Interviewer: The target is phosphomannomutase: MTSRKSILYLFDVDGTLTKPRQVITEELKKFLLDDVKSKVTVGLVSGSDYAKIAEQMDGAEVAAKFDYVFCENGVVYYRNGKLISSESILSHLGEKLLQRVINFSLGYMSKIELPAKRGNFVEFRSSMINICPVGRSCSQAERDEFVKYDSIHSIRQKFVDSLKTEFEGSGLTFALGGQISVDVFPTGWDKTYCLNHVADQHFEQIHFFGDKTMAGGNDYEIYNDPRTVGHKVTSPDDTKEQVVRSLNIQ

The starting nanobody is: EVQLVESGGGLVQPGGSLRLSCAASGNTLILGMMSWVRQAPGKGLEWVATINRDSNDIDYVDSVKGRFTISRDNAKKSLYLQMNSLRAEDTAVYYCARYNRNKGQVYYRGQGTLVTVSS

Predicted starting complex, target first:
Amino acid sequence: MTSRKSILYLFDVDGTLTKPRQVITEELKKFLLDDVKSKVTVGLVSGSDYAKIAEQMDGAEVAAKFDYVFCENGVVYYRNGKLISSESILSHLGEKLLQRVINFSLGYMSKIELPAKRGNFVEFRSSMINICPVGRSCSQAERDEFVKYDSIHSIRQKFVDSLKTEFEGSGLTFALGGQISVDVFPTGWDKTYCLNHVADQHFEQIHFFGDKTMAGGNDYEIYNDPRTVGHKVTSPDDTKEQVVRSLNIQ
Amino acid sequence: EVQLVESGGGLVQPGGSLRLSCAASGNTLILGMMSWVRQAPGKGLEWVATINRDSNDIDYVDSVKGRFTISRDNAKKSLYLQMNSLRAEDTAVYYCARYNRNKGQVYYRGQGTLVTVSS
Repeated sequence: MTSRKSILYLFDVDGTLTKPRQVITEELKKFLLDDVKSKVTVGLVSGSDYAKIAEQMDGAEVAAKFDYVFCENGVVYYRNGKLISSESILSHLGEKLLQRVINFSLGYMSKIELPAKRGNFVEFRSSMINICPVGRSCSQAERDEFVKYDSIHSIRQKFVDSLKTEFEGSGLTFALGGQISVDVFPTGWDKTYCLNHVADQHFEQIHFFGDKTMAGGNDYEIYNDPRTVGHKVTSPDDTKEQVVRSLNIQ
Repeated sequence: EVQLVESGGGLVQPGGSLRLSCAASGNTLILGMMSWVRQAPGKGLEWVATINRDSNDIDYVDSVKGRFTISRDNAKKSLYLQMNSLRAEDTAVYYCARYNRNKGQVYYRGQGTLVTVSS
């Protein structure tokens, strides 16, 4: 009789378990690993790679204590510090399509005027491409200026619309990424991808906790997925509060 | 097996009000995000409103904002739709559903309850 472990709690990391780009507090870490994990199966799901997740979770040894660590939306999947499954956009899409996307994007960005343009306009990841019109090497001040400029001129949204038109039918999804970029990935490679890895475990309930649950947010798809009980949170403190409330219902 | 039972539909004059109810029957639980969807005669399904488990994330299709109110009572395993200022174009079969707005998919729903808005 292992019915207590028949419930899975999945957590987004940035903004949900940590303040943005910060490390999890000792209090919340102990709550999750000592209290919550004793009652339910716990996992992490993030758009980030394992190294970044481990950093925010206060170390790789801490991250390895979670029952599931779904990196890059679950396209890269770890348990107990070991890689279990991995997929890549190169193997899935092929070099030709990837070059068409990169070349189109560089050409598009070469024709737009911005308050600043720096470097690192394209970041190639295993599960997605991040495309940043101002360039990821920009300063914090230049980032803030781009965000304000973008809120007025819809630079990123127009870019996304152009990409959607150019690559219609190619099996690609284009979305706003963070404050200054656009993400390109295979359709279906959002956070719901991780749910495929647990289908054969037949969890009675899968709960998801995330902070970017609105349309266009990174949590939107998994939050709205009928396989999950979605919880909208606003901070790590709110996450703890809602988990306490959710466990009392179970 | 999921079983949802809608009720509260009927004939009402324009400007009138109805309150729809949805109850889980048997051992079915309304656990996650729930929606009302509707199907007008000869038309496809239209999403109307959504409410999450905790009732802290609620949204409506623009055509019903300010007129319809979705709510839930988790202790009673019930979902509600208060419909005010009804219009002829609100005439439809209304379904309580597990619905994904992103994909436009109904994963499960009840049999529906008919709302007819006519003078």

All structures and binding outcomes here are computed predictions, not measurements.

Numbering each chain sequentially, is binding gained or reduced with the binder replacements N56E and R98F?

Designer: Asn56 hydrogen-bonds to the backbone of target Lys232, while Arg98 bonds to the backbone of target Asp225 and Thr228 and rests against Pro226. Predicted binding is reduced, so the start remains the running best. The mutant cannot be placed reliably. Phenylalanine cannot donate arginine's hydrogen bonds, though either replacement could be responsible.

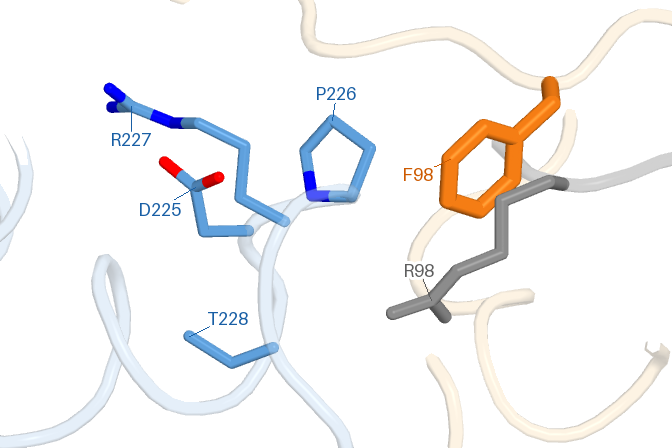
R98F beside target Asp225, Pro226, Arg227 and Thr228, with the old side chain gray, the new one orange and target residues blue. Here and below, any dashes link polar atoms that lie close in one sampled model; a bond that most other predictions lack is treated as absent in the text.

Interviewer: How does N102A compare with the running best?

Designer: Asn102, in CDR3, lies against Tyr220 on a target helix. The mutant is predicted to outperform the start by far and becomes the running best. Alanine touches both target Tyr220 and Glu221, and binder Asn100 gains contact with target Asn224 and Pro226, although Arg98 loses its Asp225 bond. A small side chain may let the loop settle closer.

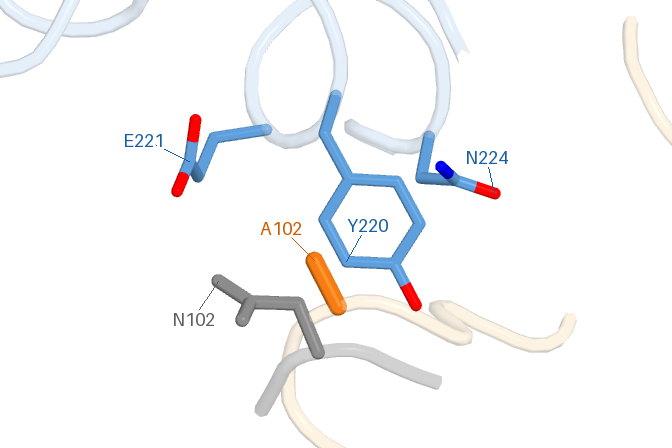
N102A beside target Tyr220, Glu221 and Asn224.

Interviewer: Any binding penalty from N52I with R101T?

Designer: Asn52, in CDR2, hydrogen-bonds to target Tyr223; Arg101, in CDR3, only grazes target Tyr220 and Asn224. Yes, a large predicted penalty, so neither is kept. No dependable binding arrangement emerges. Isoleucine cannot make the Tyr223 bond, but losing the arginine may also matter.

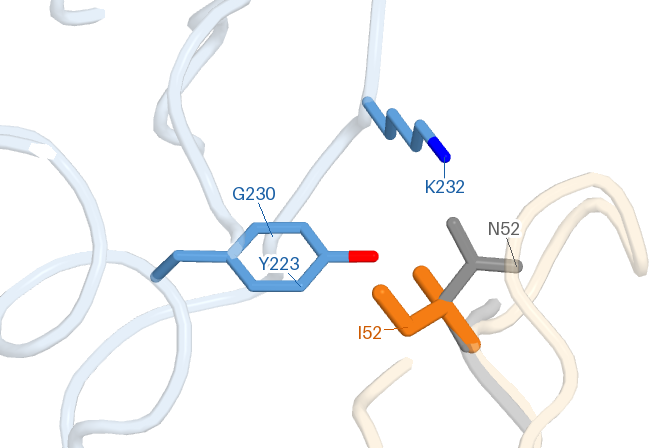
N52I, laid onto the earlier design's pose, beside target Tyr223, Gly230 and Lys232.

Interviewer: With L31F and M33N, would the binder hold on more firmly?

Designer: Both sit in CDR1, where Leu31 brushes target Gln205 and Val229, and Met33 leans on target Tyr223. Yes, more firmly in the prediction, and both carry forward. Phe31 only skims Val229, while Asn33 hydrogen-bonds to the target's Tyr223 backbone and to Asn224. Those polar contacts plausibly help, though neither replacement is tested alone.

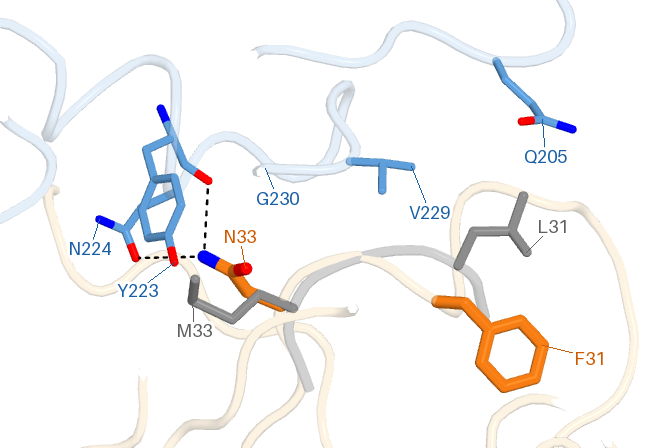
M33N and L31F beside target Gln205, Tyr223, Asn224 and Val229.

Interviewer: Is R53Y with R98L enhancing, neutral or detrimental for affinity?

Designer: Arg53, in CDR2, contacts Val229 on a target strand, and Arg98 now bonds to the target backbone at Asp225, Pro226 and Thr228. The predicted effect is neutral, so the running best stands. Tyr53 still touches Val229 and Leu98 still touches Pro226, but the binder shifts. Its Asn52, Asp54 and Asn56 lose their hydrogen bonds, while Asn33 gains one to the target's Asn224 backbone and Asn100 bonds to target Glu221 and Asp225. Gains may offset losses.

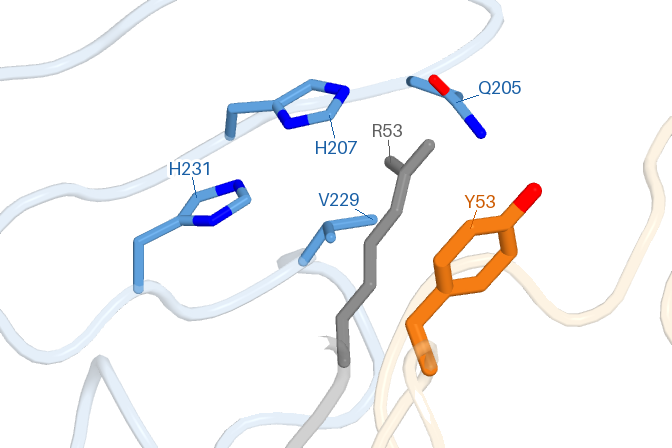
R53Y beside target Gln205, His207, Val229 and His231.

Interviewer: Briefly, what do R53L and D54P do to binding?

Designer: Arg53 rests on target Val229, and Asp54 hydrogen-bonds to target His231. The pair severely impairs modelled binding and is dropped. Leucine keeps the Val229 contact, but proline merely grazes target Gln242, and binder Asn33 loses its Tyr223 bond. Removing the His231 bond or constraining the loop could explain this, though leucine may contribute.

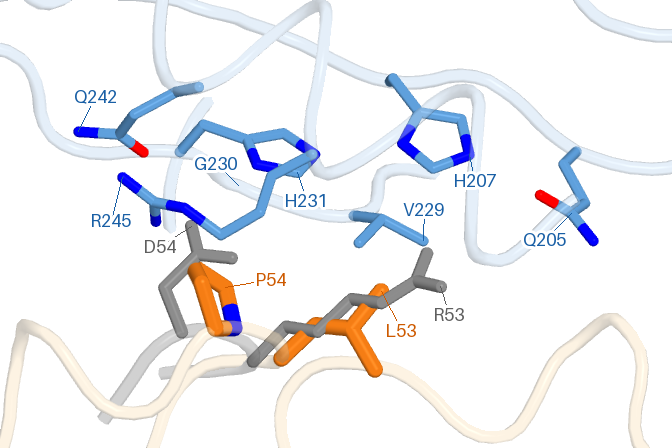
R53L and D54P beside target Val229, His231 and Gln242.

Interviewer: Is binding gained or reduced with L29Q and N52T?

Designer: Leu29, in CDR1, has no lasting target contact; Asn52 bonds to target Tyr223. Predicted binding is sharply reduced, and the running best stays. The mutant's placement is uncertain. Threonine may be too short to preserve the bond, which would fit the isoleucine result, but both mutants carry a second replacement.

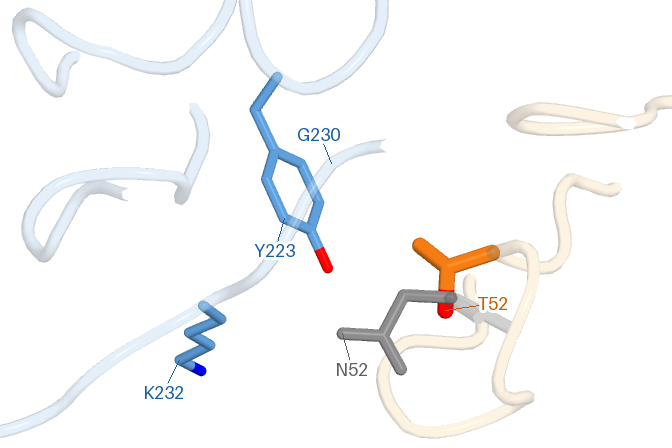
N52T beside target Tyr223, Gly230 and Lys232.

Interviewer: Evaluate T28H with R101H against the running best.

Designer: Thr28, in CDR1, makes no consistent contact, and Arg101 lightly touches target Tyr220 and Asn224. This mutant is predicted to underperform badly and is set aside. It has no reliable pose, and such sparse original contacts do not explain so large a loss.

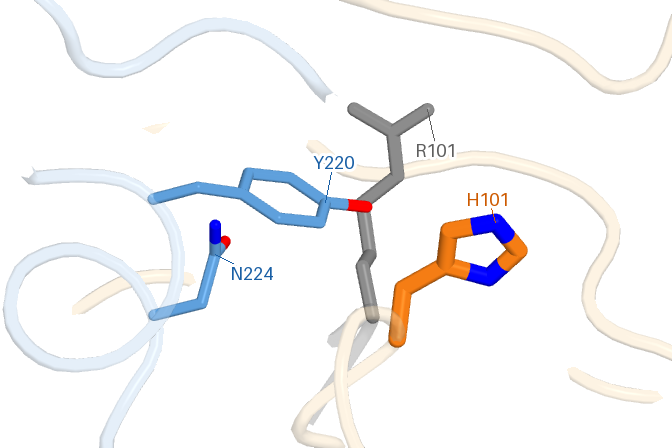
R101H beside target Tyr220 and Asn224.

Interviewer: Any binding penalty from N33R?

Designer: Asn33 bonds to the target's Tyr223 backbone and to Asn224. Yes, a penalty is predicted, so asparagine stays. Arginine keeps the backbone bond but only rests against Asn224. The binder shifts, breaking the bonds from its Asn52, Asp54 and Asn56, while Asn100 gains bonds to target Glu221 and Asp225. A similar shift is tolerated with R53Y and R98L, so arginine's bulk or charge may add a cost of its own.

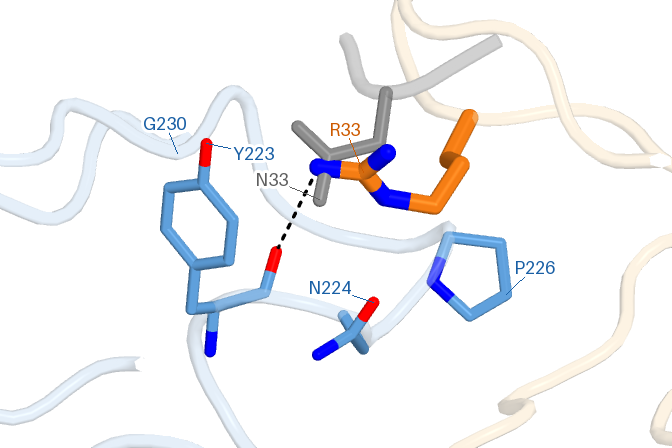
N33R beside target Tyr223, Asn224 and Pro226.

Interviewer: Would R53V and Q105E give a firmer hold?

Designer: Arg53 lies against target Val229, while Gln105, in CDR3, has no regular contact. Yes, the computed hold is firmer, and this becomes the running best. Val53 touches both target Val229 and His231; Glu105 still has no steady partner. Compact, branched valine may suit this strand surface, but both replacements also make the binder more negative, so the credit cannot be assigned.

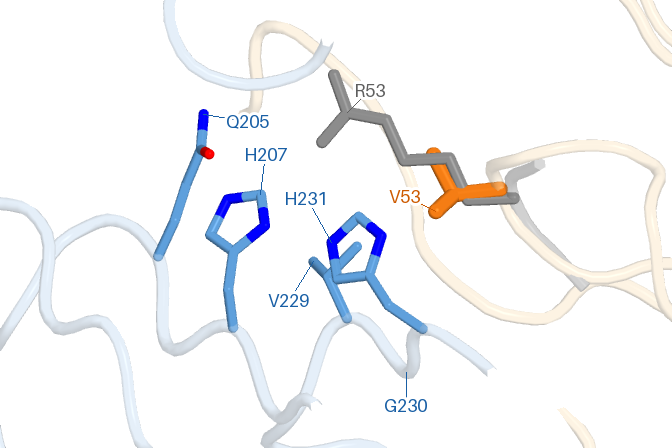
R53V beside target Val229, Gly230 and His231.

Interviewer: How would you classify V53L with A102V: enhancing, neutral or detrimental?

Designer: Val53 contacts target Val229 and His231, and Ala102 contacts target Tyr220 and Glu221. Detrimental to predicted affinity, so neither is retained. Leu53 loses His231, while Val102 keeps alanine's partners and adds target Asn224. The lost contact or crowding at the helix may outweigh that addition.

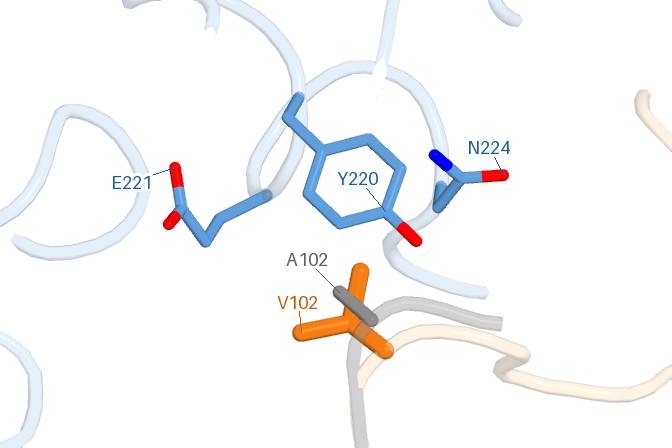
A102V beside target Tyr220, Glu221 and Asn224.

Interviewer: Briefly, N33Q and binding?

Designer: In the running best, Asn33 now bonds only to the backbone of target Tyr223. No effect is predicted, so asparagine remains. Glutamine bonds to target Asn224 instead, which binder Asn100 also now touches. One neutral amide apparently stands in for another by exchanging partners.

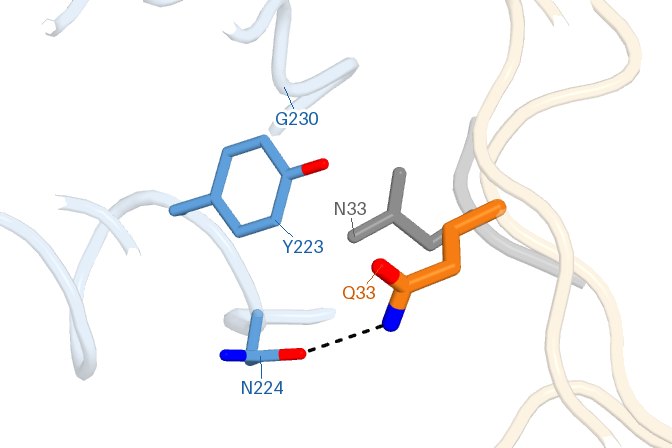
N33Q beside target Tyr223, Asn224 and Gly230.

Interviewer: Is binding gained or reduced with F31L and V53L?

Designer: Phe31 now has no persistent contact, and Val53 touches target Val229 and His231. Neither; predicted binding is unchanged, as is the running best. Leu31 settles against target Gln205 and Val229, while Leu53 again gives up His231. The two effects may cancel, or both may be small.

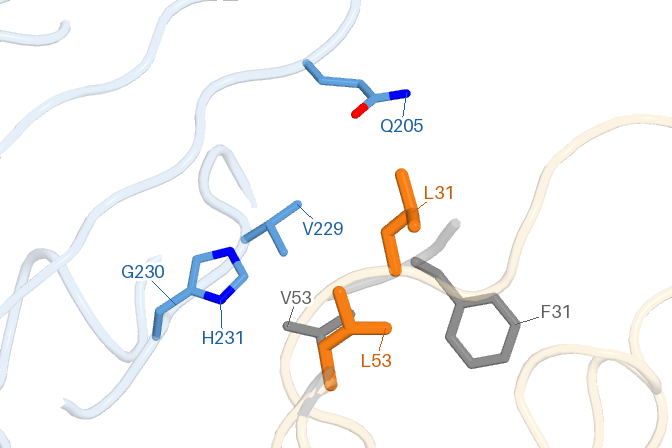
V53L and F31L beside target Gln205, Val229 and His231.

Interviewer: How does D57N fare against the running best?

Designer: Asp57, in CDR2, hydrogen-bonds to target Tyr223 and lies against both it and Lys232. The mutant is expected to underperform by a wide margin, so aspartate stays. Asparagine keeps those contacts, yet binder Asn33 loses its Tyr223 bond and Val53 loses target His231. Since the shape hardly changes, the negative charge near Lys232 probably matters.

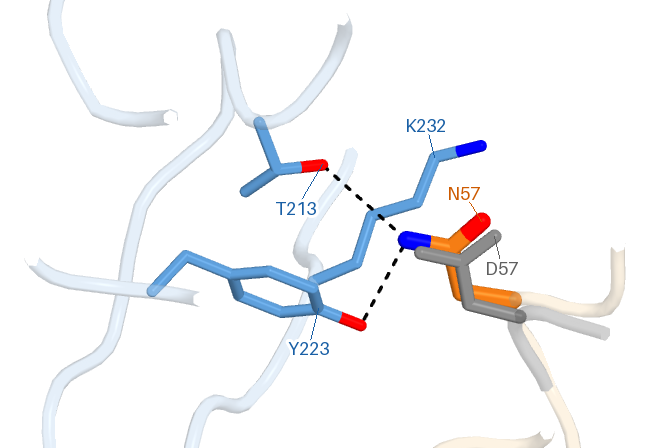
D57N beside target Thr213, Tyr223 and Lys232.

Interviewer: Any binding penalty from V53W?

Designer: Val53 sits against target Val229 and His231. Yes, a predicted penalty, and valine is kept. Tryptophan retains both contacts and reaches target Ile249, while binder Asn100 gains target Asn224. The contacts do not explain the loss, though the large ring may fit awkwardly.

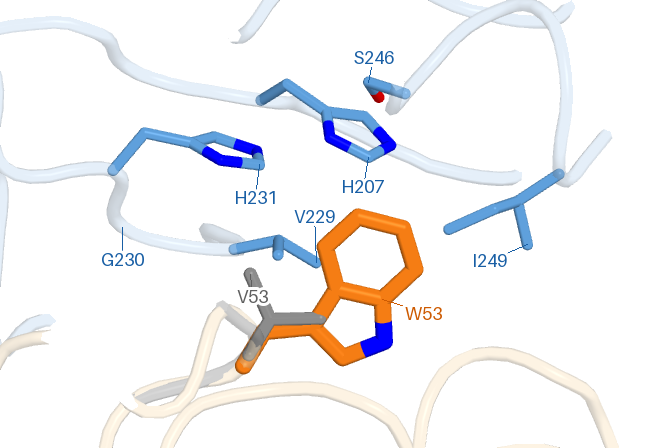
V53W beside target Val229, His231 and Ile249.

Interviewer: Which design is best overall?

Designer: The one carrying L31F, M33N, R53V, N102A and Q105E. It is predicted to bind far better than the start, with a confidently modelled interface.

Its sequence is: EVQLVESGGGLVQPGGSLRLSCAASGNTLIFGNMSWVRQAPGKGLEWVATINVDSNDIDYVDSVKGRFTISRDNAKKSLYLQMNSLRAEDTAVYYCARYNRAKGEVYYRGQGTLVTVSS

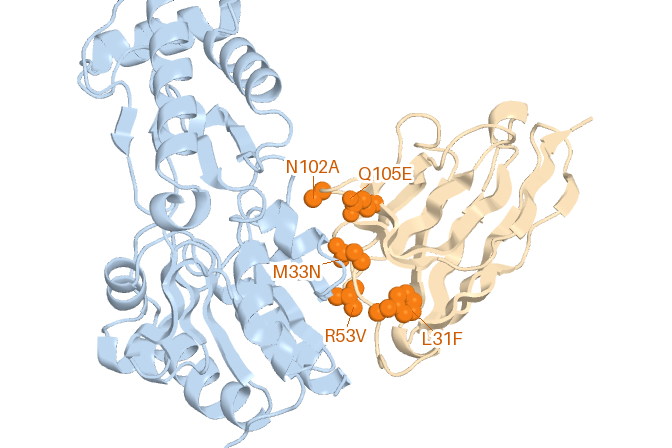
The whole final complex, with the target pale blue, the binder pale orange and side chains that differ from the start as orange spheres.

Interviewer: What does this target want from a binder?

Designer: The predictions favor a largely polar CDR2, with Asn52 and Asp57 bonding to target Tyr223, Asp54 to target His231, and Asn56 to the target's Lys232 backbone. The evidence is clearest for aspartate at 57. In CDR3, they favor a small alanine at 102 against target Tyr220 and Glu221. Binder Arg98, Asn100 and Tyr107 gather around target Pro226, with the arginine bonding to that loop's backbone. They also favor a neutral amide at binder position 33 and, less certainly, compact valine at 53.

In the binder, they argue against asparagine at 57, arginine at 33 and tryptophan at 53. Replacing Asn52, Asp54, Asn56 or Arg101 also looks risky, although that evidence comes only from paired replacements.